# Fitting a minibinder to a plant O-methyltransferase

The surface covered by this binder consisted of one helix and a few nearby loops, where oily side chains and exposed backbone lay between charged residues. It belonged to an O-methyltransferase domain-containing protein from the flowering plant group Mesangiospermae.

The target sequence, possibly a single domain: MSNHTKLIMKRILQIYKGFEGLKVLVDVGGGIGVTLSIITSKYPHIKGINYDLPHALANAPSYPGVEHVGGDMFESVHKGDAIFMKWILHDRSDEHCLKLLTNCFEALPDNEKVIIVESILHMAPKNTVSTNIPFEQDLLMLAQNPGGKERTQKEYETLAIKSGFFGCMVICSVYNSWVMEFPKTAHP

The 64-residue starting minibinder: MSEEEERKRKRRRKKRKKLNKERTKLVDEAEEEGRRKGYSQERVDAMIDPVIAEFRPLLIAAEQ

Predicted structure:
Amino acid sequence: MSNHTKLIMKRILQIYKGFEGLKVLVDVGGGIGVTLSIITSKYPHIKGINYDLPHALANAPSYPGVEHVGGDMFESVHKGDAIFMKWILHDRSDEHCLKLLTNCFEALPDNEKVIIVESILHMAPKNTVSTNIPFEQDLLMLAQNPGGKERTQKEYETLAIKSGFFGCMVICSVYNSWVMEFPKTAHP
Amino acid sequence: MSEEEERKRKRRRKKRKKLNKERTKLVDEAEEEGRRKGYSQERVDAMIDPVIAEFRPLLIAAEQ
Repeated sequence: MSNHTKLIMKRILQIYKGFEGLKVLVDVGGGIGVTLSIITSKYPHIKGINYDLPHALANAPSYPGVEHVGGDMFESVHKGDAIFMKWILHDRSDEHCLKLLTNCFEALPDNEKVIIVESILHMAPKNTVSTNIPFEQDLLMLAQNPGGKERTQKEYETLAIKSGFFGCMVICSVYNSWVMEFPKTAHP
Repeated sequence: MSEEEERKRKRRRKKRKKLNKERTKLVDEAEEEGRRKGYSQERVDAMIDPVIAEFRPLLIAAEQ
């Protein structure tokens, strides 16, 4: 899992530029904090808040620029300038996703966003990255994104809208996943 | 932040909240009708699309 997280996040940081201007970034369901440690290593100006259940944090290492904060994402989400969620929505019901996203909405300033990494049903990435990836890694990426509760782009947009966000913007692909943004306002 | 800027921010937030509530109500109604009539997700999405399209310019204008 840690190697998979490093692979995905290194590629995200090559393509997606939306972290660059952030001051405080909350990673909801961040586990022991590997994702934020990678982000804050590239962007030392970002304060990372690694937000997860207390037991998930119990043995989390100390990382420069990362603070581990215990809580229940279905009750509240830690305040920040943006919220990041990688593979959090895909295995949850619409009811749980709406509760979580509503909590994210309340935790964000008006001009900010949630950043989501998920597969999109019927929306396979266009080839070029996967042609340079060993077949074993392609199978691992597919296995890490099984058909749990897979959602279409429209279904993600509906979750965003019902949680109060302006909508869903699909930004870029990373292996078999997509980076999406849910802005609170009509932000370019 | 000046007092004028704070008042404008509060007005925009109120307008956005009202528009979002109305948008969500219409989306919920479309989903409920789809469940009741057994519509495919594609057909429910087709009912939701015009709601999203109608509210998009209103939400953009509310941020002015």

The binder's first helix ran from the target's loop residue D110, past G164 to F166, to I161 and K162 on the target helix. Its second helix reached from the target's K154 across F166 to T185 and A186.

All structures and outcomes here are computed predictions, untested by experiment. Each round edited the current lead, meaning the best design so far, and was compared with it.

## The helix edge and the loop backbone

Round 1 tried E31V/E63D. The binder's E31 had formed a salt bridge, a pairing of opposite charges, with target K162, while E63 rested against target T185. Predicted binding after these edits was reduced. V31 made no lasting contact, whereas D63 kept T185 and added a hydrogen bond to the target's A186 backbone. Losing the salt bridge may have outweighed that gain.

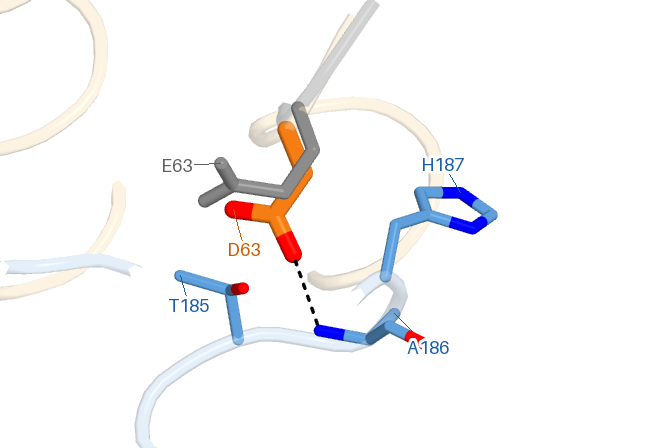
E63D near target T185, A186 and H187, with the old side chain gray, the new one orange and target residues blue. The close-ups each come from a single predicted structure, whose polar contacts are dashed; the text goes by what most predictions agree on, which may be fewer bonds.

Round 2, R23E/E31K, reversed two charges. The binder's R23 had lain against target I161 and hydrogen-bonded to the backbone of F165 and F166, and E31 had paired with K162. In the model, the edits rendered the binder far less potent at binding, and it could no longer be placed reliably. Glutamate cannot donate hydrogen bonds as arginine does, and K31 might have repelled target K162.

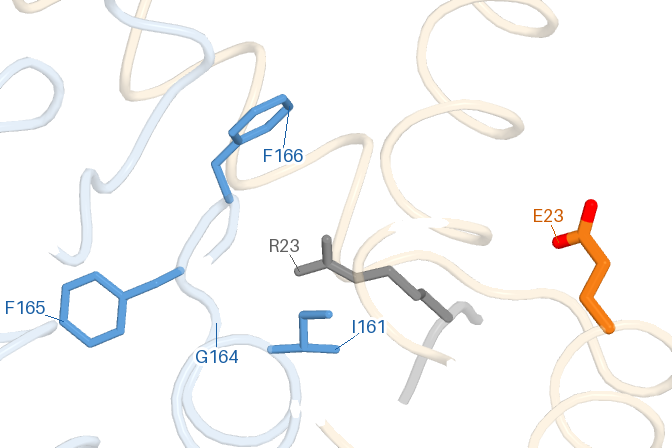
R23E, overlaid on the earlier pose, beside target I161, F165 and F166.

Round 3, E31W/E63S, returned to the glutamates touching target K162 and T185. With these edits in place, the binder was expected to bind far worse. No trustworthy arrangement emerged, so the cause was uncertain, though tryptophan added bulk as well as removing the charge.

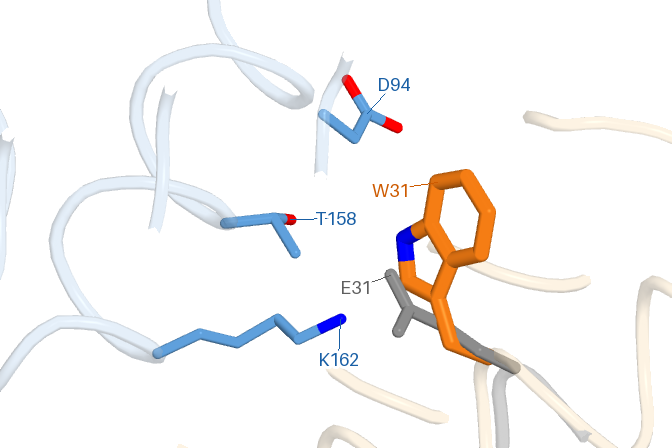
E31W with target D94, T158 and K162.

Round 4, R23S/D45E, changed the arginine at the target loop and an aspartate resting on target K154. Calculations indicated that the pair strongly disfavored complex formation, leaving the binder's position unresolved. Serine was probably too short to reach the loop backbone, although D45E may have contributed.

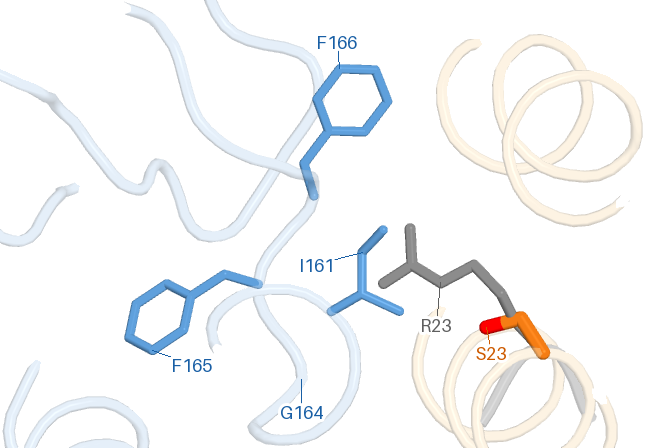
R23S, superimposed on the earlier pose, near target I161, F165 and F166.

Round 5, R9M/R23K, replaced a salt-bridge partner of target D110 and swapped the loop-binding arginine for lysine. The predicted outcome was a large loss of affinity, with no dependable placement. Lysine keeps the positive charge but lacks arginine's flat, branched tip, which may have been needed to span neighboring backbone oxygens.

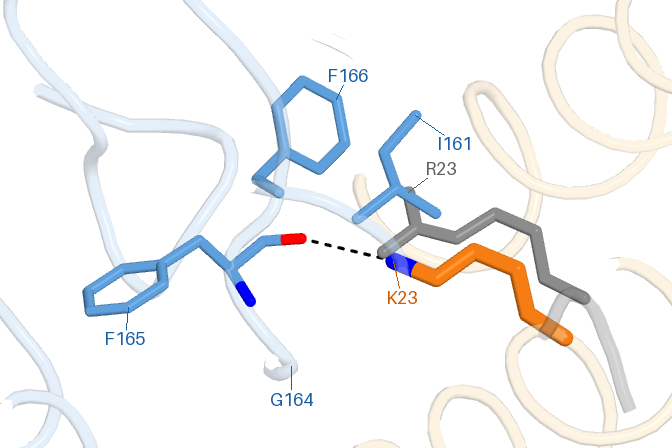
R23K beside target I161, G164, F165 and F166.

Round 6, R9Q/R23K, repeated that lysine and put glutamine in place of the arginine paired with target D110. Modelled binding was again sharply reduced, and the complex stayed ill-defined. Similar results with oily and polar residues at binder position 9 pointed toward R23K, but both variants also lost R9's charge.

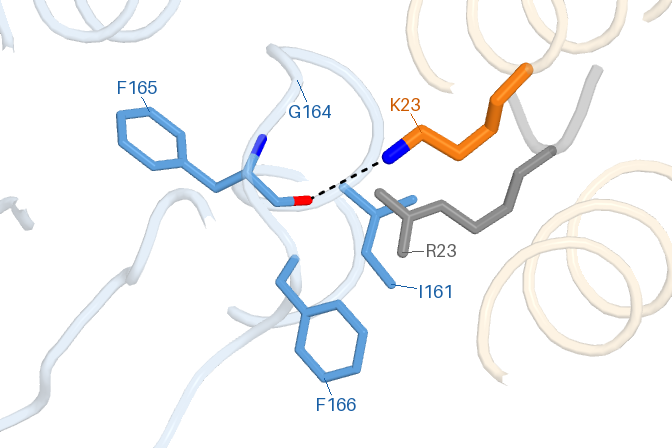
R23K with target I161 and the G164 to F166 loop.

## The helix face and the flanking loops

Round 7 applied T24V/V27I to the starting design, still the current lead. Both binder residues had leaned on target K162. The edits rendered the binder far more potent in predicted binding, and this became the current lead.

V24 now touched both I161 and K162 on the target, and I27 settled against I161. The binder's N20 left target G164 to hydrogen-bond with the I161 backbone, and R9 lost its bridge to D110. Trading a hydroxyl for a methyl and lengthening its neighbor probably covered the oily I161 better, though neither edit could be credited alone.

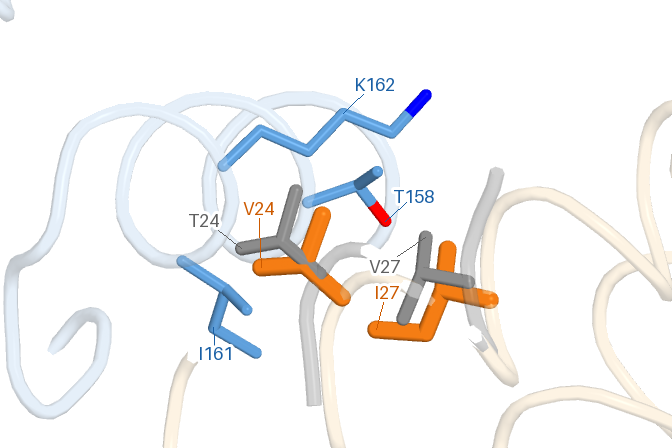
T24V/V27I facing target T158, I161 and K162.

Round 8, N20K/E63H, altered the asparagine bonded to the target's I161 backbone and the glutamate on T185. With these in place, the binder was predicted to bind much worse. K20 hydrogen-bonded to the backbone of target G164 and K184, and H63 touched T185 and A186, but the binder's R16 lost its hold on D110 and T185. The new contacts apparently came at the expense of more useful ones.

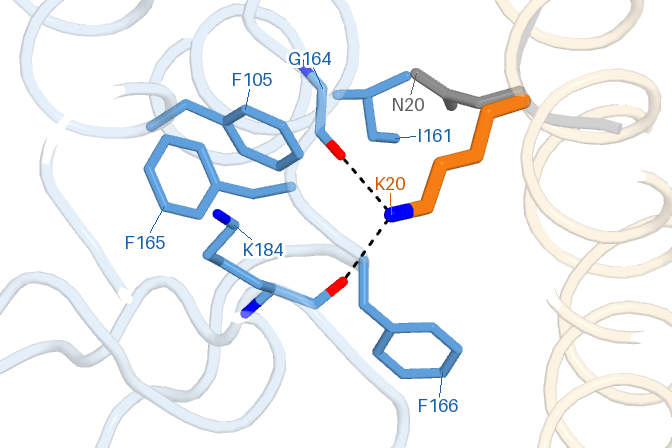
N20K among target residues including I161, G164 and K184.

Round 9 tried R16M/V24A. The binder's R16 had bridged to target D110 and touched T185, while V24 covered I161 and K162. The calculations indicated that complex formation was heavily disfavored. M16 only grazed target K184, and A24 scarcely reached I161 and K162. New hydrogen bonds from the binder's N20 and E63 seemingly could not offset the lost charge pair and thinner packing.

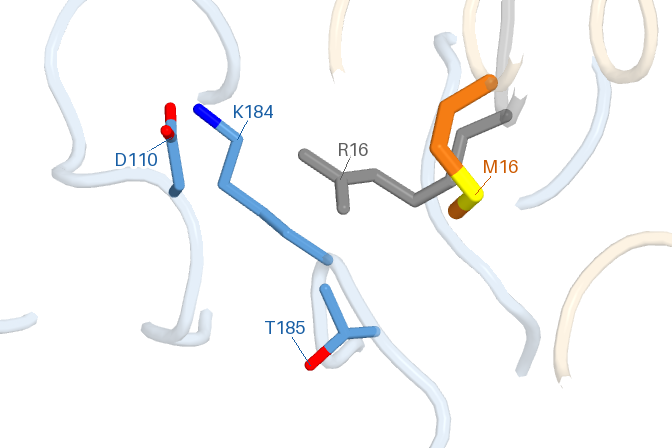
R16M near target D110, K184 and T185.

Round 10, I27Q/I60K, replaced two binder isoleucines, one on target I161 and the other on F166 and A186. The prediction was a steep loss of affinity, without a reliable bound structure. Polar side chains likely suited these oily surfaces poorly, since burying them means stripping away water.

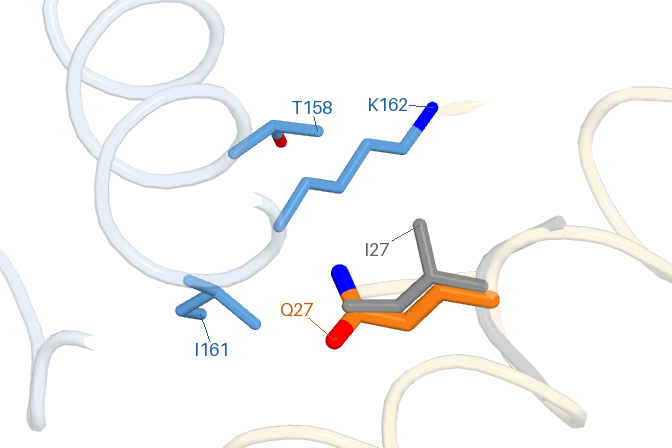
I27Q, laid onto the earlier pose, with target T158, I161 and K162.

## The loop backbone and the K154 end

Round 11, R23K/D45K, edited the binder's contacts with the target loop backbone and K154. Computed binding afterward was greatly reduced, and no clear placement was found. Lysine may again have fitted the loop poorly, while K45 risked repelling target K154.

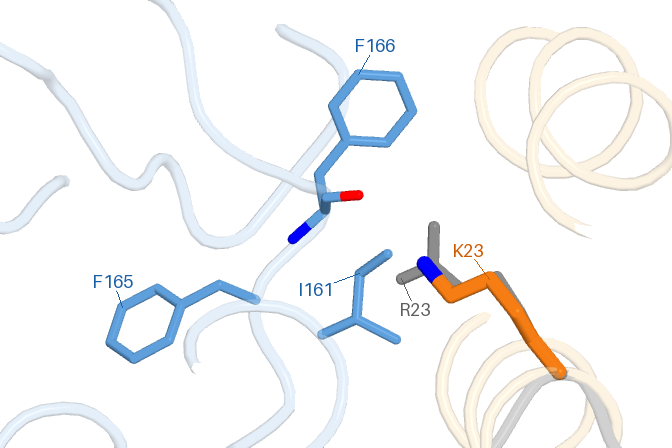
R23K, overlaid on the earlier pose, next to target I161, F165 and F166.

Round 12, R23Y/D49E, changed the same arginine and an aspartate bridged to target K154. The pair rendered the modelled binder far less potent at binding. E49 kept the bridge and Y23 still touched target I161, but the bonds to F165 and F166 vanished. The binder's R16 and N20 also lost contacts, while others appeared at target T152, E155 and T158. This suggested that a ring could supply arginine's packing but not its anchoring.

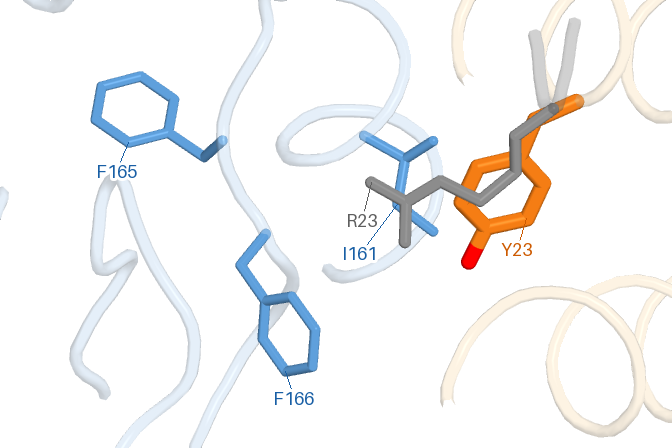
R23Y beside target I161, F165 and F166.

## In and around the F166 patch

Round 13, L58K/A62V, changed two residues on the binder's second helix that had no lasting target contact. With both in place, the binder was predicted to bind better, and it became the current lead. Neither new residue engaged the target steadily, so contacts did not explain the gain. An effect on the binder's own helix was one possibility.

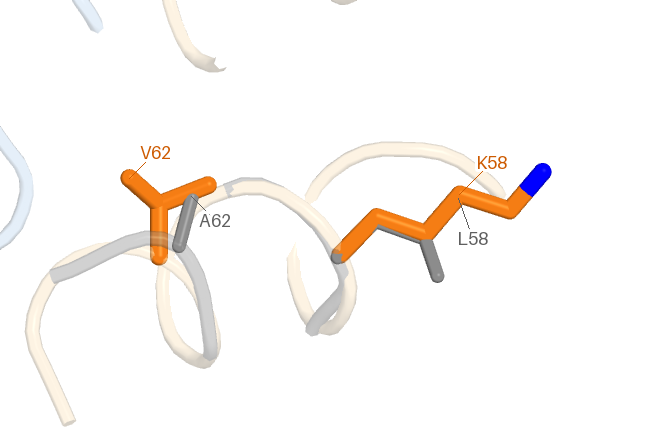
L58K/A62V on the binder, with no target residue close enough to draw.

Round 14 tried E3G/R56T. The binder's E3 had no regular target partner, and R56 only brushed target E157 and F166. Calculations indicated that the edits were roughly neutral toward complex formation, and they were not kept. G3 stayed unengaged and T56 rested on F166, suggesting that neither original side chain was essential.

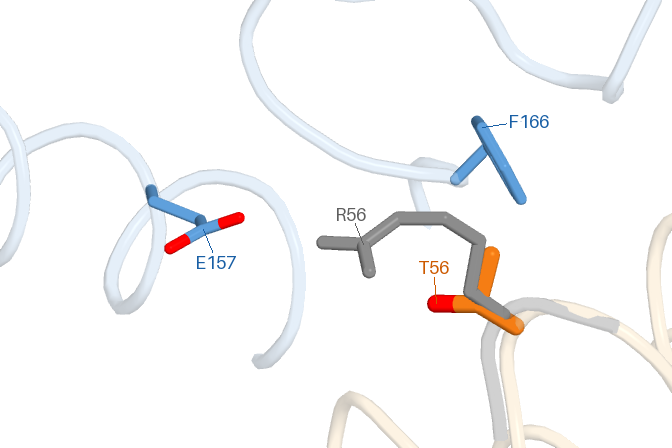
R56T with target E157 and F166.

Round 15, R23M/D28A, replaced the arginine at the target loop and an aspartate bridged to target K162. The predicted outcome was a loss of affinity, so the current lead stood. M23 touched target I161 without bonding to the loop, A28 lost contact, and the binder's R56 gained a bridge to target E157. Methionine's flexible, oily chain may have helped make this loss milder than in other R23 rounds, though the accompanying edits differed.

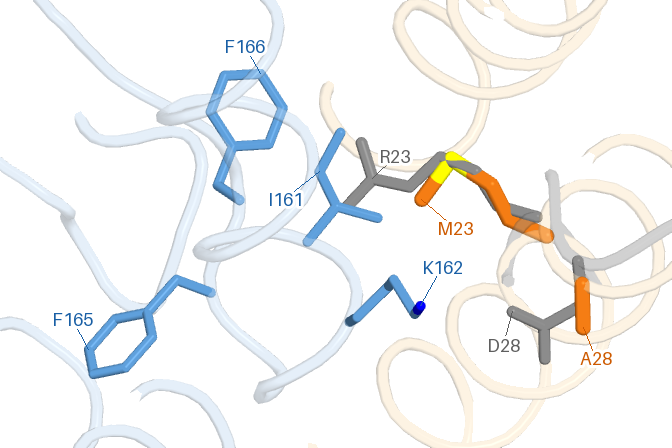
R23M/D28A near target I161, K162, F165 and F166.

## The whole interface

The best design came from round 13 and carried T24V/V27I/L58K/A62V. It was predicted to bind far better than the start, with a confidently modelled interface in which the binder's R9 again paired with target D110.

Its sequence: MSEEEERKRKRRRKKRKKLNKERVKLIDEAEEEGRRKGYSQERVDAMIDPVIAEFRPKLIAVEQ

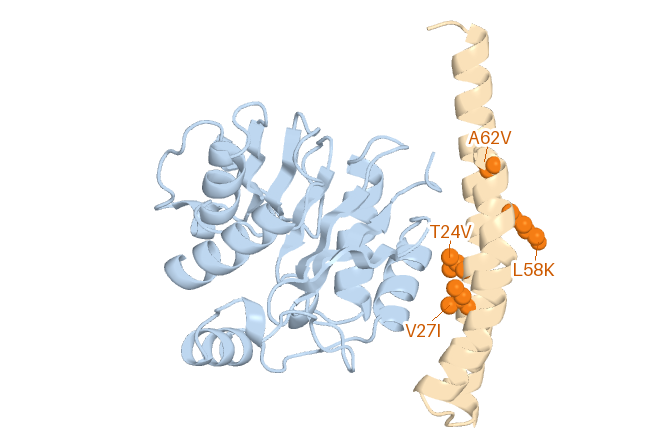
The final complex, with the target pale blue, the binder pale orange and side chains that differ from the start as orange spheres.

The predictions favored an oily center: binder V24, I27 and I52 over target I161, and L59 and I60 over F166. They also favored arginine at binder position 23, where it both touched I161 and bonded to the loop backbone. Every replacement there fared worse, although each came with a second edit.

Around that center, the favored design matched charges, with binder R9, R13 and R16 facing target D110, D28 and E31 facing K162, and D45 and D49 beside K154. It also kept the small, polar N20 at the target backbone. The predictions argued against shrinking binder position 24, making 27 and 60 polar, or giving up salt bridges for extra hydrogen bonds at the rim.